The target is a bacterial methylated-DNA-[protein]-cysteine S-methyltransferase DNA binding domain-containing protein.

Target sequence: MDDFYSRIYALVAAIPPGKVATYGQIAELAGKPRGARAVGWAMHSTPRALHLPCHRVVNRSGTLAPTGVFDAPEVQRAMLEAEGVGFLPDGRIDLARHLWERGPAQQEGPGAPAVES

Starting antibody Fv, with its heavy chain (HC) and light chain (LC) each numbered sequentially: VH: DVQLQESGPSLVKPSQTLSLTCSVTGDSISRGYWSWIRKFPGNRLEYMGYVIMKGSTYYNPSLKSRISITRDTSKNQYYLDLNSVTTEDTATYYCANLKKGYWGQGTLVTVSA VL: DIVLTQSPATLSVTPGNSVSLSCRASQSVGMKFHWYQQKSHESPRLLIKYIRFSSSGIPSRFSGSGSGTDFTLSINSVETEDFGMYFCQQSYNEPVTFGGGTKLEIK

All structures and effects on binding described here are computed predictions, plausible at best, and none has been measured.

## Trial 1: CDR-H1

With HC G32Y and Y33W, predicted binding falls far below that of the starting design. Originally, the backbone of HC G32 hydrogen-bonds to target S45, while HC Y33 lies against target S45 and R48 and hydrogen-bonds to the T46 backbone. The variant cannot be placed reliably, perhaps because two larger side chains crowd this close-fitting loop.

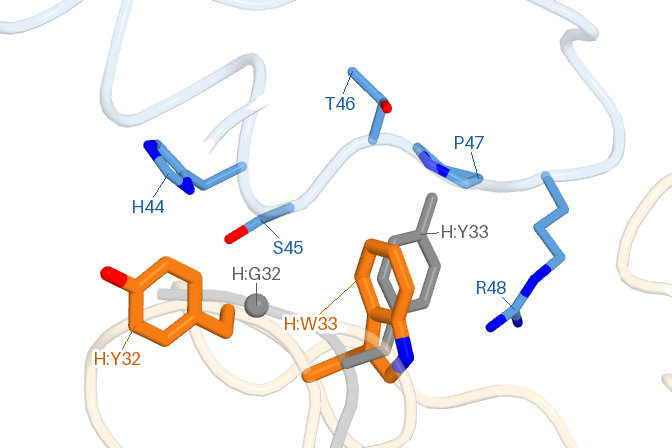
HC Y33W and G32Y near target H44 to R48, with old side chains in gray, new ones in orange and target residues in blue. Only one of the repeated predictions is pictured each time, with dashes for its possible hydrogen bonds; the text counts only contacts that most of the models share.

## Trial 2: CDR-L3

Swapping in LC N93D and E94D is predicted to make a stronger binder. The shorter LC D94 keeps the packing and salt bridge with target R48. LC D93 gives up the asparagine's hydrogen bond to target H51 and only grazes R48, A49 and H51, while HC K100 loses its salt bridge to target D71. These contacts do not explain the gain, although extra negative charge may suit the vicinity of R48. Both mutations are carried forward.

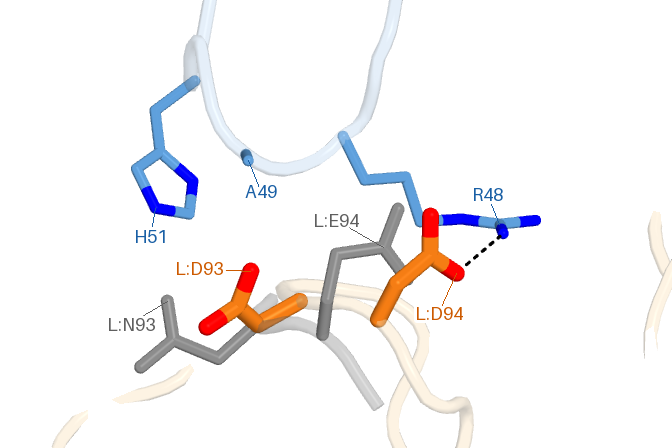
LC E94D and N93D beside target R48, A49 and H51.

## Trial 3: CDR-H3, CDR-L2 and CDR-L3

The combination of HC K99R with LC F53W and Y92L is predicted to destabilize binding. HC 99 remains peripheral, and LC W53 covers the same helical patch as the phenylalanine, target E74, V75 and A78. LC L92 keeps the backbone hydrogen bond to target H51 but no longer packs against it, suggesting that a flat ring suits this histidine better than a branched side chain.

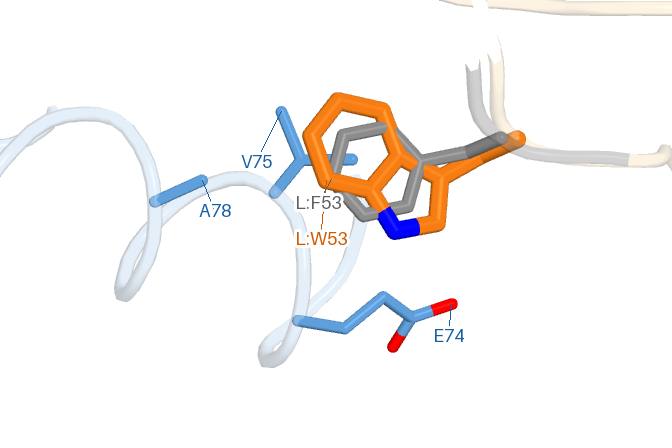
LC F53W beside target E74, V75 and A78.

## Trial 4: CDR-L1 and CDR-L3

LC M31I, Y92S and D93Y are expected to lower affinity sharply. In the best design so far, LC M31 rests on target M79, LC Y92 holds target H51, and LC D93 makes little contact. No dependable complex emerges for the variant, so disturbing the M79 and H51 contacts together is only a possible cause.

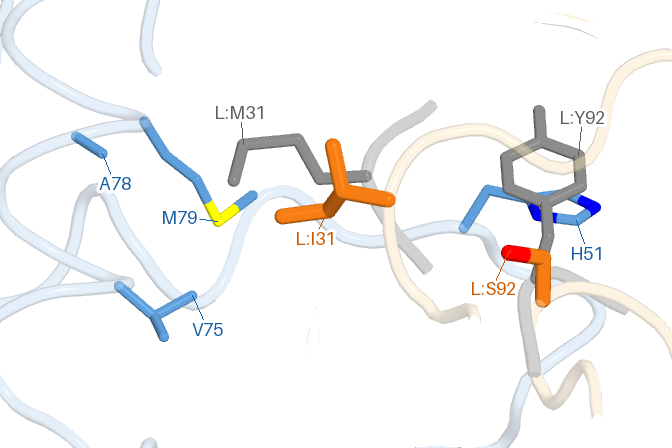
LC Y92S and M31I with target H51, V75, A78 and M79.

## Trial 5: LC framework, CDR-L2 and CDR-L3

The LC K49M, Y50L and D93W variant is modelled to engage the target far less strongly than the best design so far. LC K49 and D93 are marginal contacts beforehand, whereas LC Y50 covers target V75 and M79. Leucine may cover this hydrophobic pair less well, but the variant's orientation is too uncertain to tell.

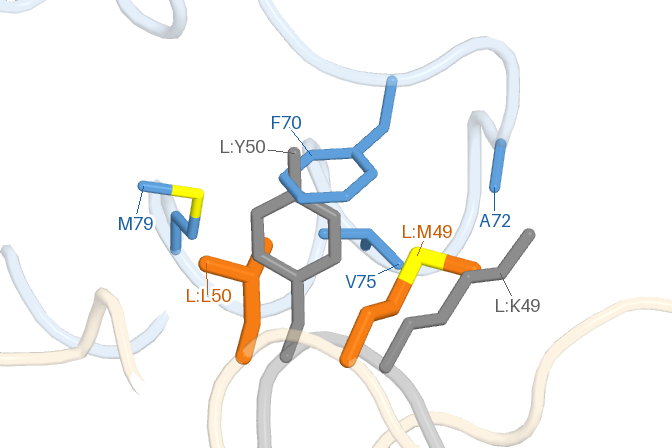
LC Y50L and K49M near target F70, A72, V75 and M79.

## Trial 6: CDR-L3

With LC S91N and Y92G, predicted binding goes down. LC 91 only brushes target R48 in either form, while glycine at LC 92 loses both the packing and the backbone hydrogen bond to target H51. HC Y33 and HC Y50 gain contacts with target T46 and R48, respectively, but these apparently do not compensate.

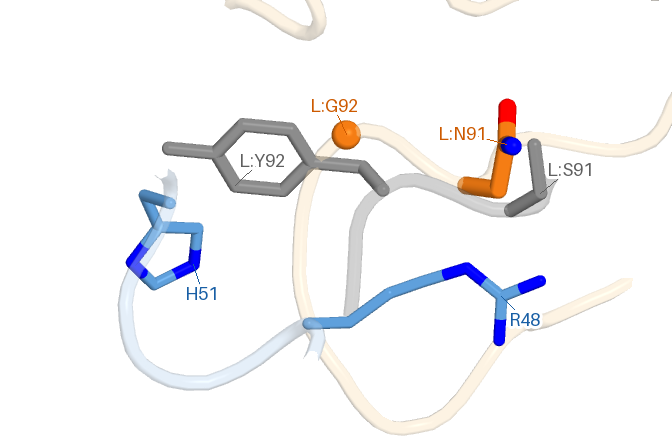
LC Y92G and S91N beside target R48 and H51.

## Trial 7: CDR-H1 and CDR-H2

Introducing HC R31Y, K54R and S56Q should, by prediction, leave a stronger binder. HC Y31 packs on target W41 as the arginine did, now pairing two aromatic rings. HC K54 had no persistent partner, whereas HC R54 forms a salt bridge with target D3 and lies against Y5, plausibly helped by its long reach and flat charged tip. HC Q56 just reaches target P47.

Elsewhere, HC Y33 adds a hydrogen bond to target T46, HC Y50 bonds to the R48 backbone, and HC I52 packs on P47. The mutations cannot be credited separately, and all three are kept.

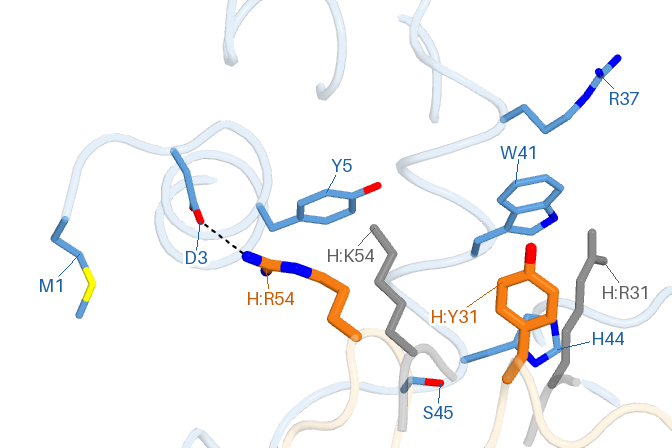
HC R31Y and K54R among target residues including D3, Y5, W41 and H44.

## Trial 8: CDR-H1, CDR-H2 and CDR-L3

For HC Y33G and Q56E with LC D94L, the computed verdict is strongly destabilizing. Glycine loses all of HC Y33's hydrogen bonds and packing at target T46 and R48. LC L94 packs on target R48 and A49 but cannot form a salt bridge, and HC 56 stays peripheral. The loss of two complementary partners for R48 probably contributes.

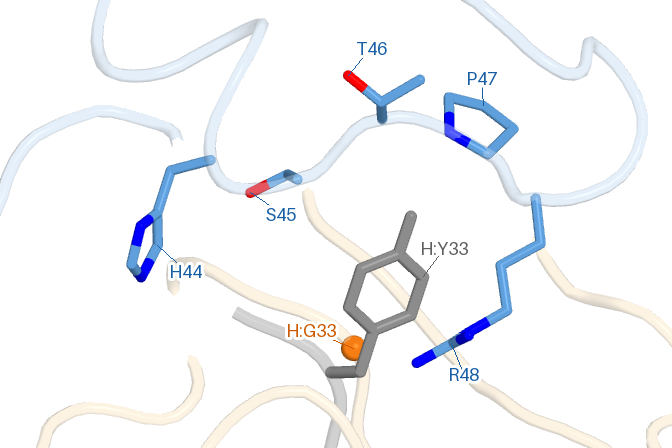
HC Y33G beside target H44 to R48.

## Trial 9: CDR-H2 and CDR-H3

HC I52T, M53L and K99P are expected to raise affinity. HC T52 gives up the isoleucine's packing on target P47 but stays against S45, to which it now hydrogen-bonds. HC L53 keeps the methionine's contacts with target Y5, A42 and S45 and adds W41, while HC P99 remains marginal.

HC Y31 also gains target H44, although hydrogen bonds from HC Y50 to target R48 and from LC D93 to target H51 are lost. A closer fit around S45 may outweigh these losses. All three mutations are carried forward.

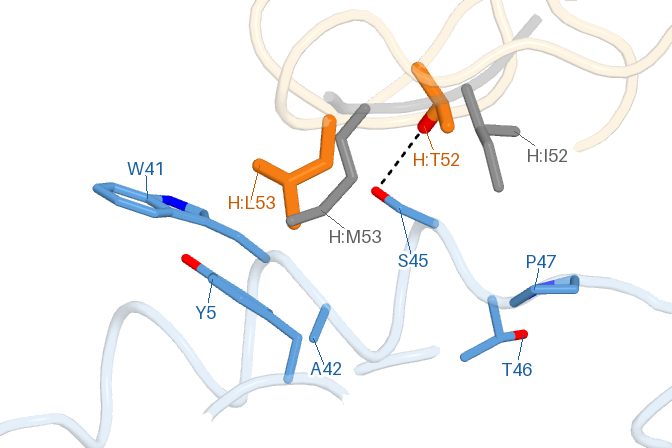
HC M53L and I52T near target Y5, W41, A42, S45 and P47.

## Trial 10: CDR-H1, CDR-H2 and CDR-L2

The variant carrying HC Y33F and L53V with LC R52T is predicted to engage the target much less strongly. It has no reliable binding orientation. Phenylalanine lacks the hydroxyl with which HC Y33 can bond to target T46, and valine may be too short to span target Y5, W41 and A42. LC R52 had only skimmed target A78.

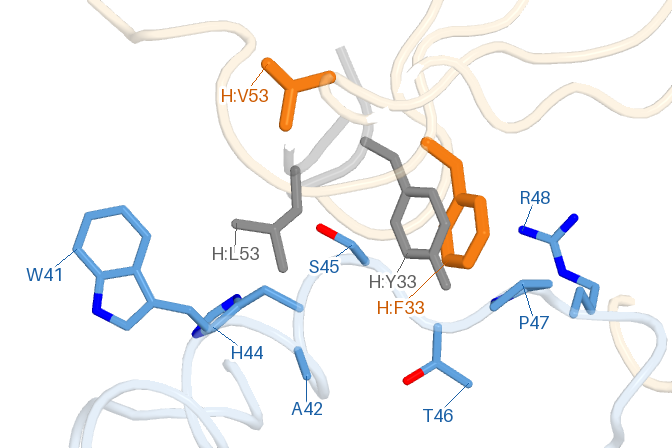
HC Y33F and L53V near target W41, A42 and H44 to R48.

## Trial 11: LC framework, CDR-L2 and CDR-L3

With LC K49Q, Y50W and V96N, computed binding drops steeply. LC W50 retains target V75 and M79 and adds F70, but LC Q49 loses the lysine's faint contacts and polar LC N96 no longer packs on target R48. HC G32 switches its hydrogen bond from target S45 to the H44 backbone, HC T52 loses its bond to S45, and HC L53 leaves Y5. The light-chain changes may therefore shift the whole Fv.

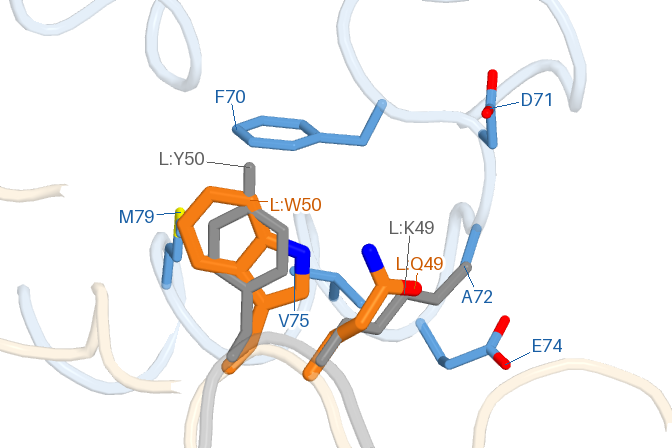
LC Y50W and K49Q near target F70, D71, A72, E74, V75 and M79.

## Trial 12: CDR-H2 and CDR-L3

Swapping in HC L53G with LC Y92M and D93S is predicted to give a far weaker binder. Glycine removes the side chain that lay against target Y5, W41, A42 and S45, and both LC residues packing on target H51 are replaced. No trustworthy complex is obtained, and either site could be responsible.

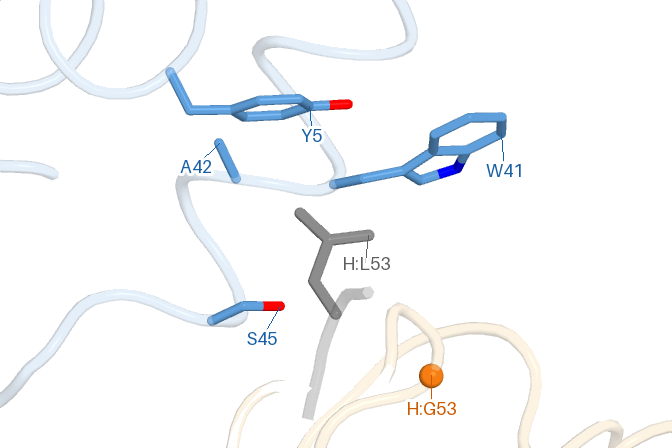
HC L53G, laid onto the earlier design's pose, with target Y5, W41, A42 and S45.

## Trial 13: CDR-H1 and CDR-H2

Pairing HC Y31R with L53Y is predicted to be highly destabilizing for binding. HC R31 keeps target W41 but loses H44. HC Y53 gains a hydrogen bond to target Y5 yet loses A42. Meanwhile, HC G32 loses its bond to target S45, and HC Y33 loses one bond to T46 and its packing on R48. A bulky ring at HC 53 may push the neighbouring loop out of place.

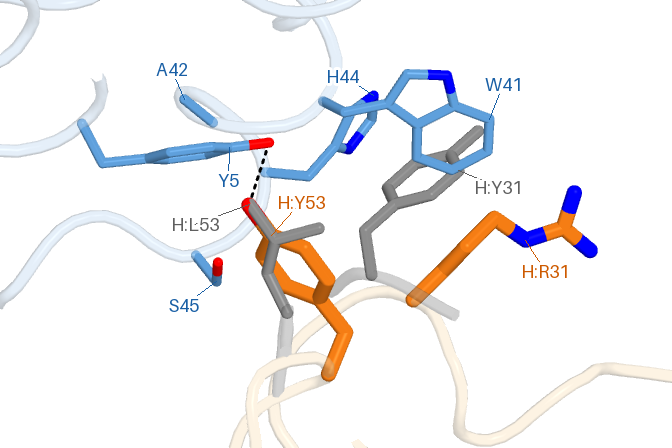
HC L53Y and Y31R with target Y5, W41, A42, H44 and S45.

## Trial 14: CDR-H1 and CDR-H2

HC Y31R and R54F are expected to reduce affinity greatly. HC R31 again lacks the contact with target H44. In the best design so far, HC R54 forms its salt bridge with target D2. Phenylalanine packs on D2 and Y5 but cannot pair with the charge, and HC L53 loses target W41. Both mutations remove an interaction, so both may contribute.

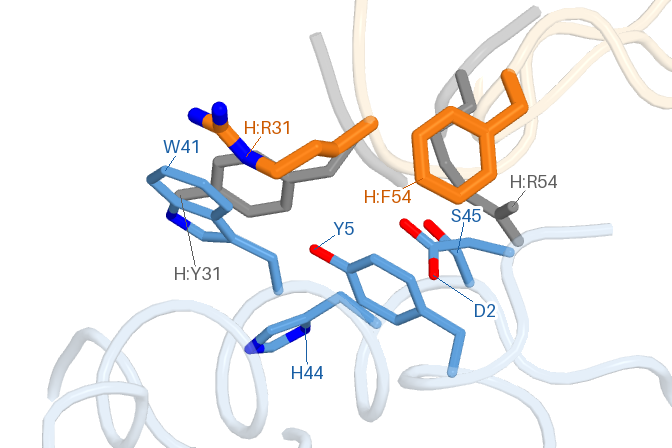
HC R54F and Y31R with target D2, Y5, W41, H44 and S45.

## Trial 15: CDR-H2, LC framework and CDR-L2

The variant with HC R54N and LC K49Y and Y50K is modelled to bind far less strongly. Its placement is unresolved. Neutral asparagine cannot keep the salt bridge to target D2, and lysine at LC 50 is presumably a poor replacement for a ring over target V75 and M79. LC K49 had only light contact with target D71, A72 and E74.

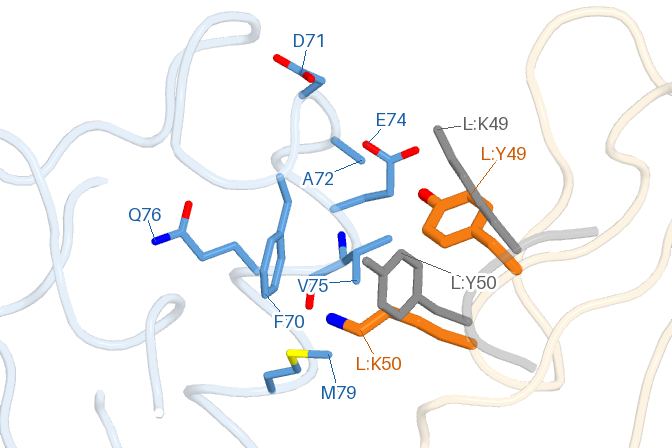
LC Y50K and K49Y, laid onto the earlier design's pose, near target F70 to A72, E74 to Q76 and M79.

## Trial 16: CDR-H2, CDR-H3 and CDR-L3

With HC R54F and K100R plus LC S91Y, predicted binding is far down. Two marginal positions gain partners: HC R100 forms a salt bridge with target D71, and LC Y91 packs on target R48 and bonds to it through its own backbone. However, HC F54 again forfeits the D2 salt bridge, HC T52 stops packing on target S45, and HC L53 loses W41 and A42. The fit of CDR-H2 appears to matter more than the added contacts.

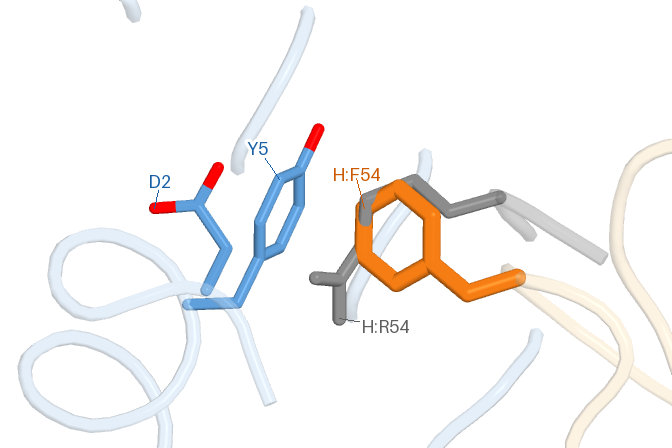
HC R54F beside target D2 and Y5.

## Trial 17: CDR-H3, CDR-L2 and CDR-L3

Introducing HC K100R with LC F53Y and Y92N is predicted to leave a much weaker binder. Beforehand, HC K100 scarcely reaches target D71, LC F53 rests on target E74, V75 and A78, and LC Y92 packs on target H51. The variant has no credible docked position, so the cause is uncertain, though every variant lacking LC Y92 has fared worse.

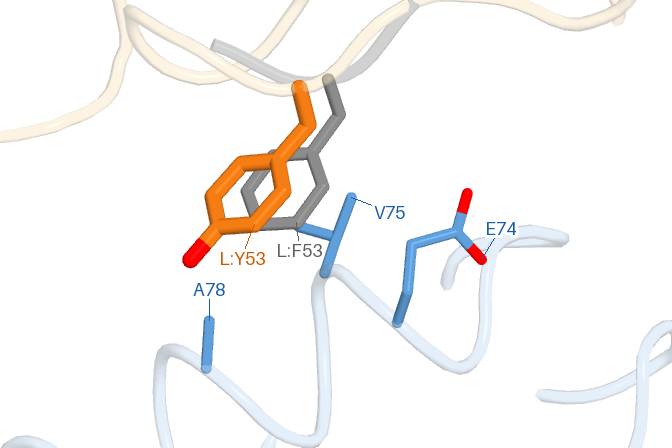
LC F53Y, laid onto the earlier design's pose, beside target E74, V75 and A78.

## What the predictions favor

The best design overall comes from trial 9 and carries HC R31Y, I52T, M53L, K54R, S56Q and K99P with LC N93D and E94D. Its interface is modelled with confidence, and it is predicted to bind far better than the starting design.

Final sequence: VH: DVQLQESGPSLVKPSQTLSLTCSVTGDSISYGYWSWIRKFPGNRLEYMGYVTLRGQTYYNPSLKSRISITRDTSKNQYYLDLNSVTTEDTATYYCANLPKGYWGQGTLVTVSA VL: DIVLTQSPATLSVTPGNSVSLSCRASQSVGMKFHWYQQKSHESPRLLIKYIRFSSSGIPSRFSGSGSGTDFTLSINSVETEDFGMYFCQQSYDDPVTFGGGTKLEIK

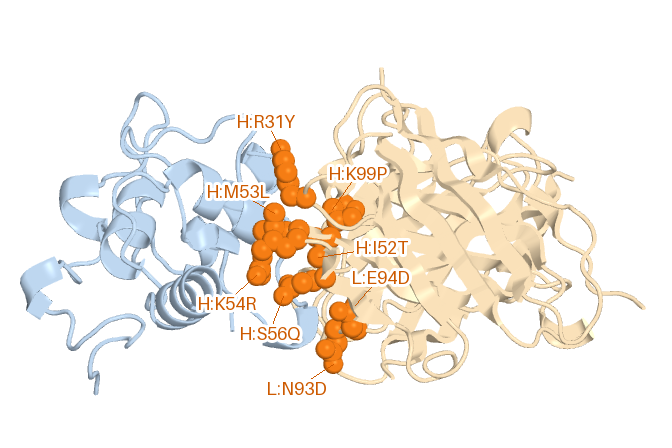
The final complex, with the target in pale blue, the binder in pale orange and side chains that differ from the start as orange spheres.

Because every trial combines mutations, the preferences at single positions are inferences. On the heavy chain, the predictions favor a close fit to target W41 through R48. Tyrosine at HC 31 covers W41 and H44, glycine at HC 32 and threonine at HC 52 hydrogen-bond to S45, and tyrosine at HC 33 both bonds to T46 and packs on R48. HC 53 suits a medium-sized hydrophobic side chain such as leucine, and HC 54 an arginine that reaches target Y5 and the acidic N-terminus.

On the light chain, they favor aspartate at LC 94 and valine at LC 96 against target R48, with LC Y92 and D93 beside H51. LC M31, Y50 and F53 supply hydrophobic cover for the target helix bearing V75, A78 and M79.

The predictions argue against replacing HC Y33, LC Y50 or LC Y92, removing the charge at HC 54, or making HC 53 smaller or aromatic. They also disfavor gaining contacts around target F70 and D71 at the expense of the fit around S45.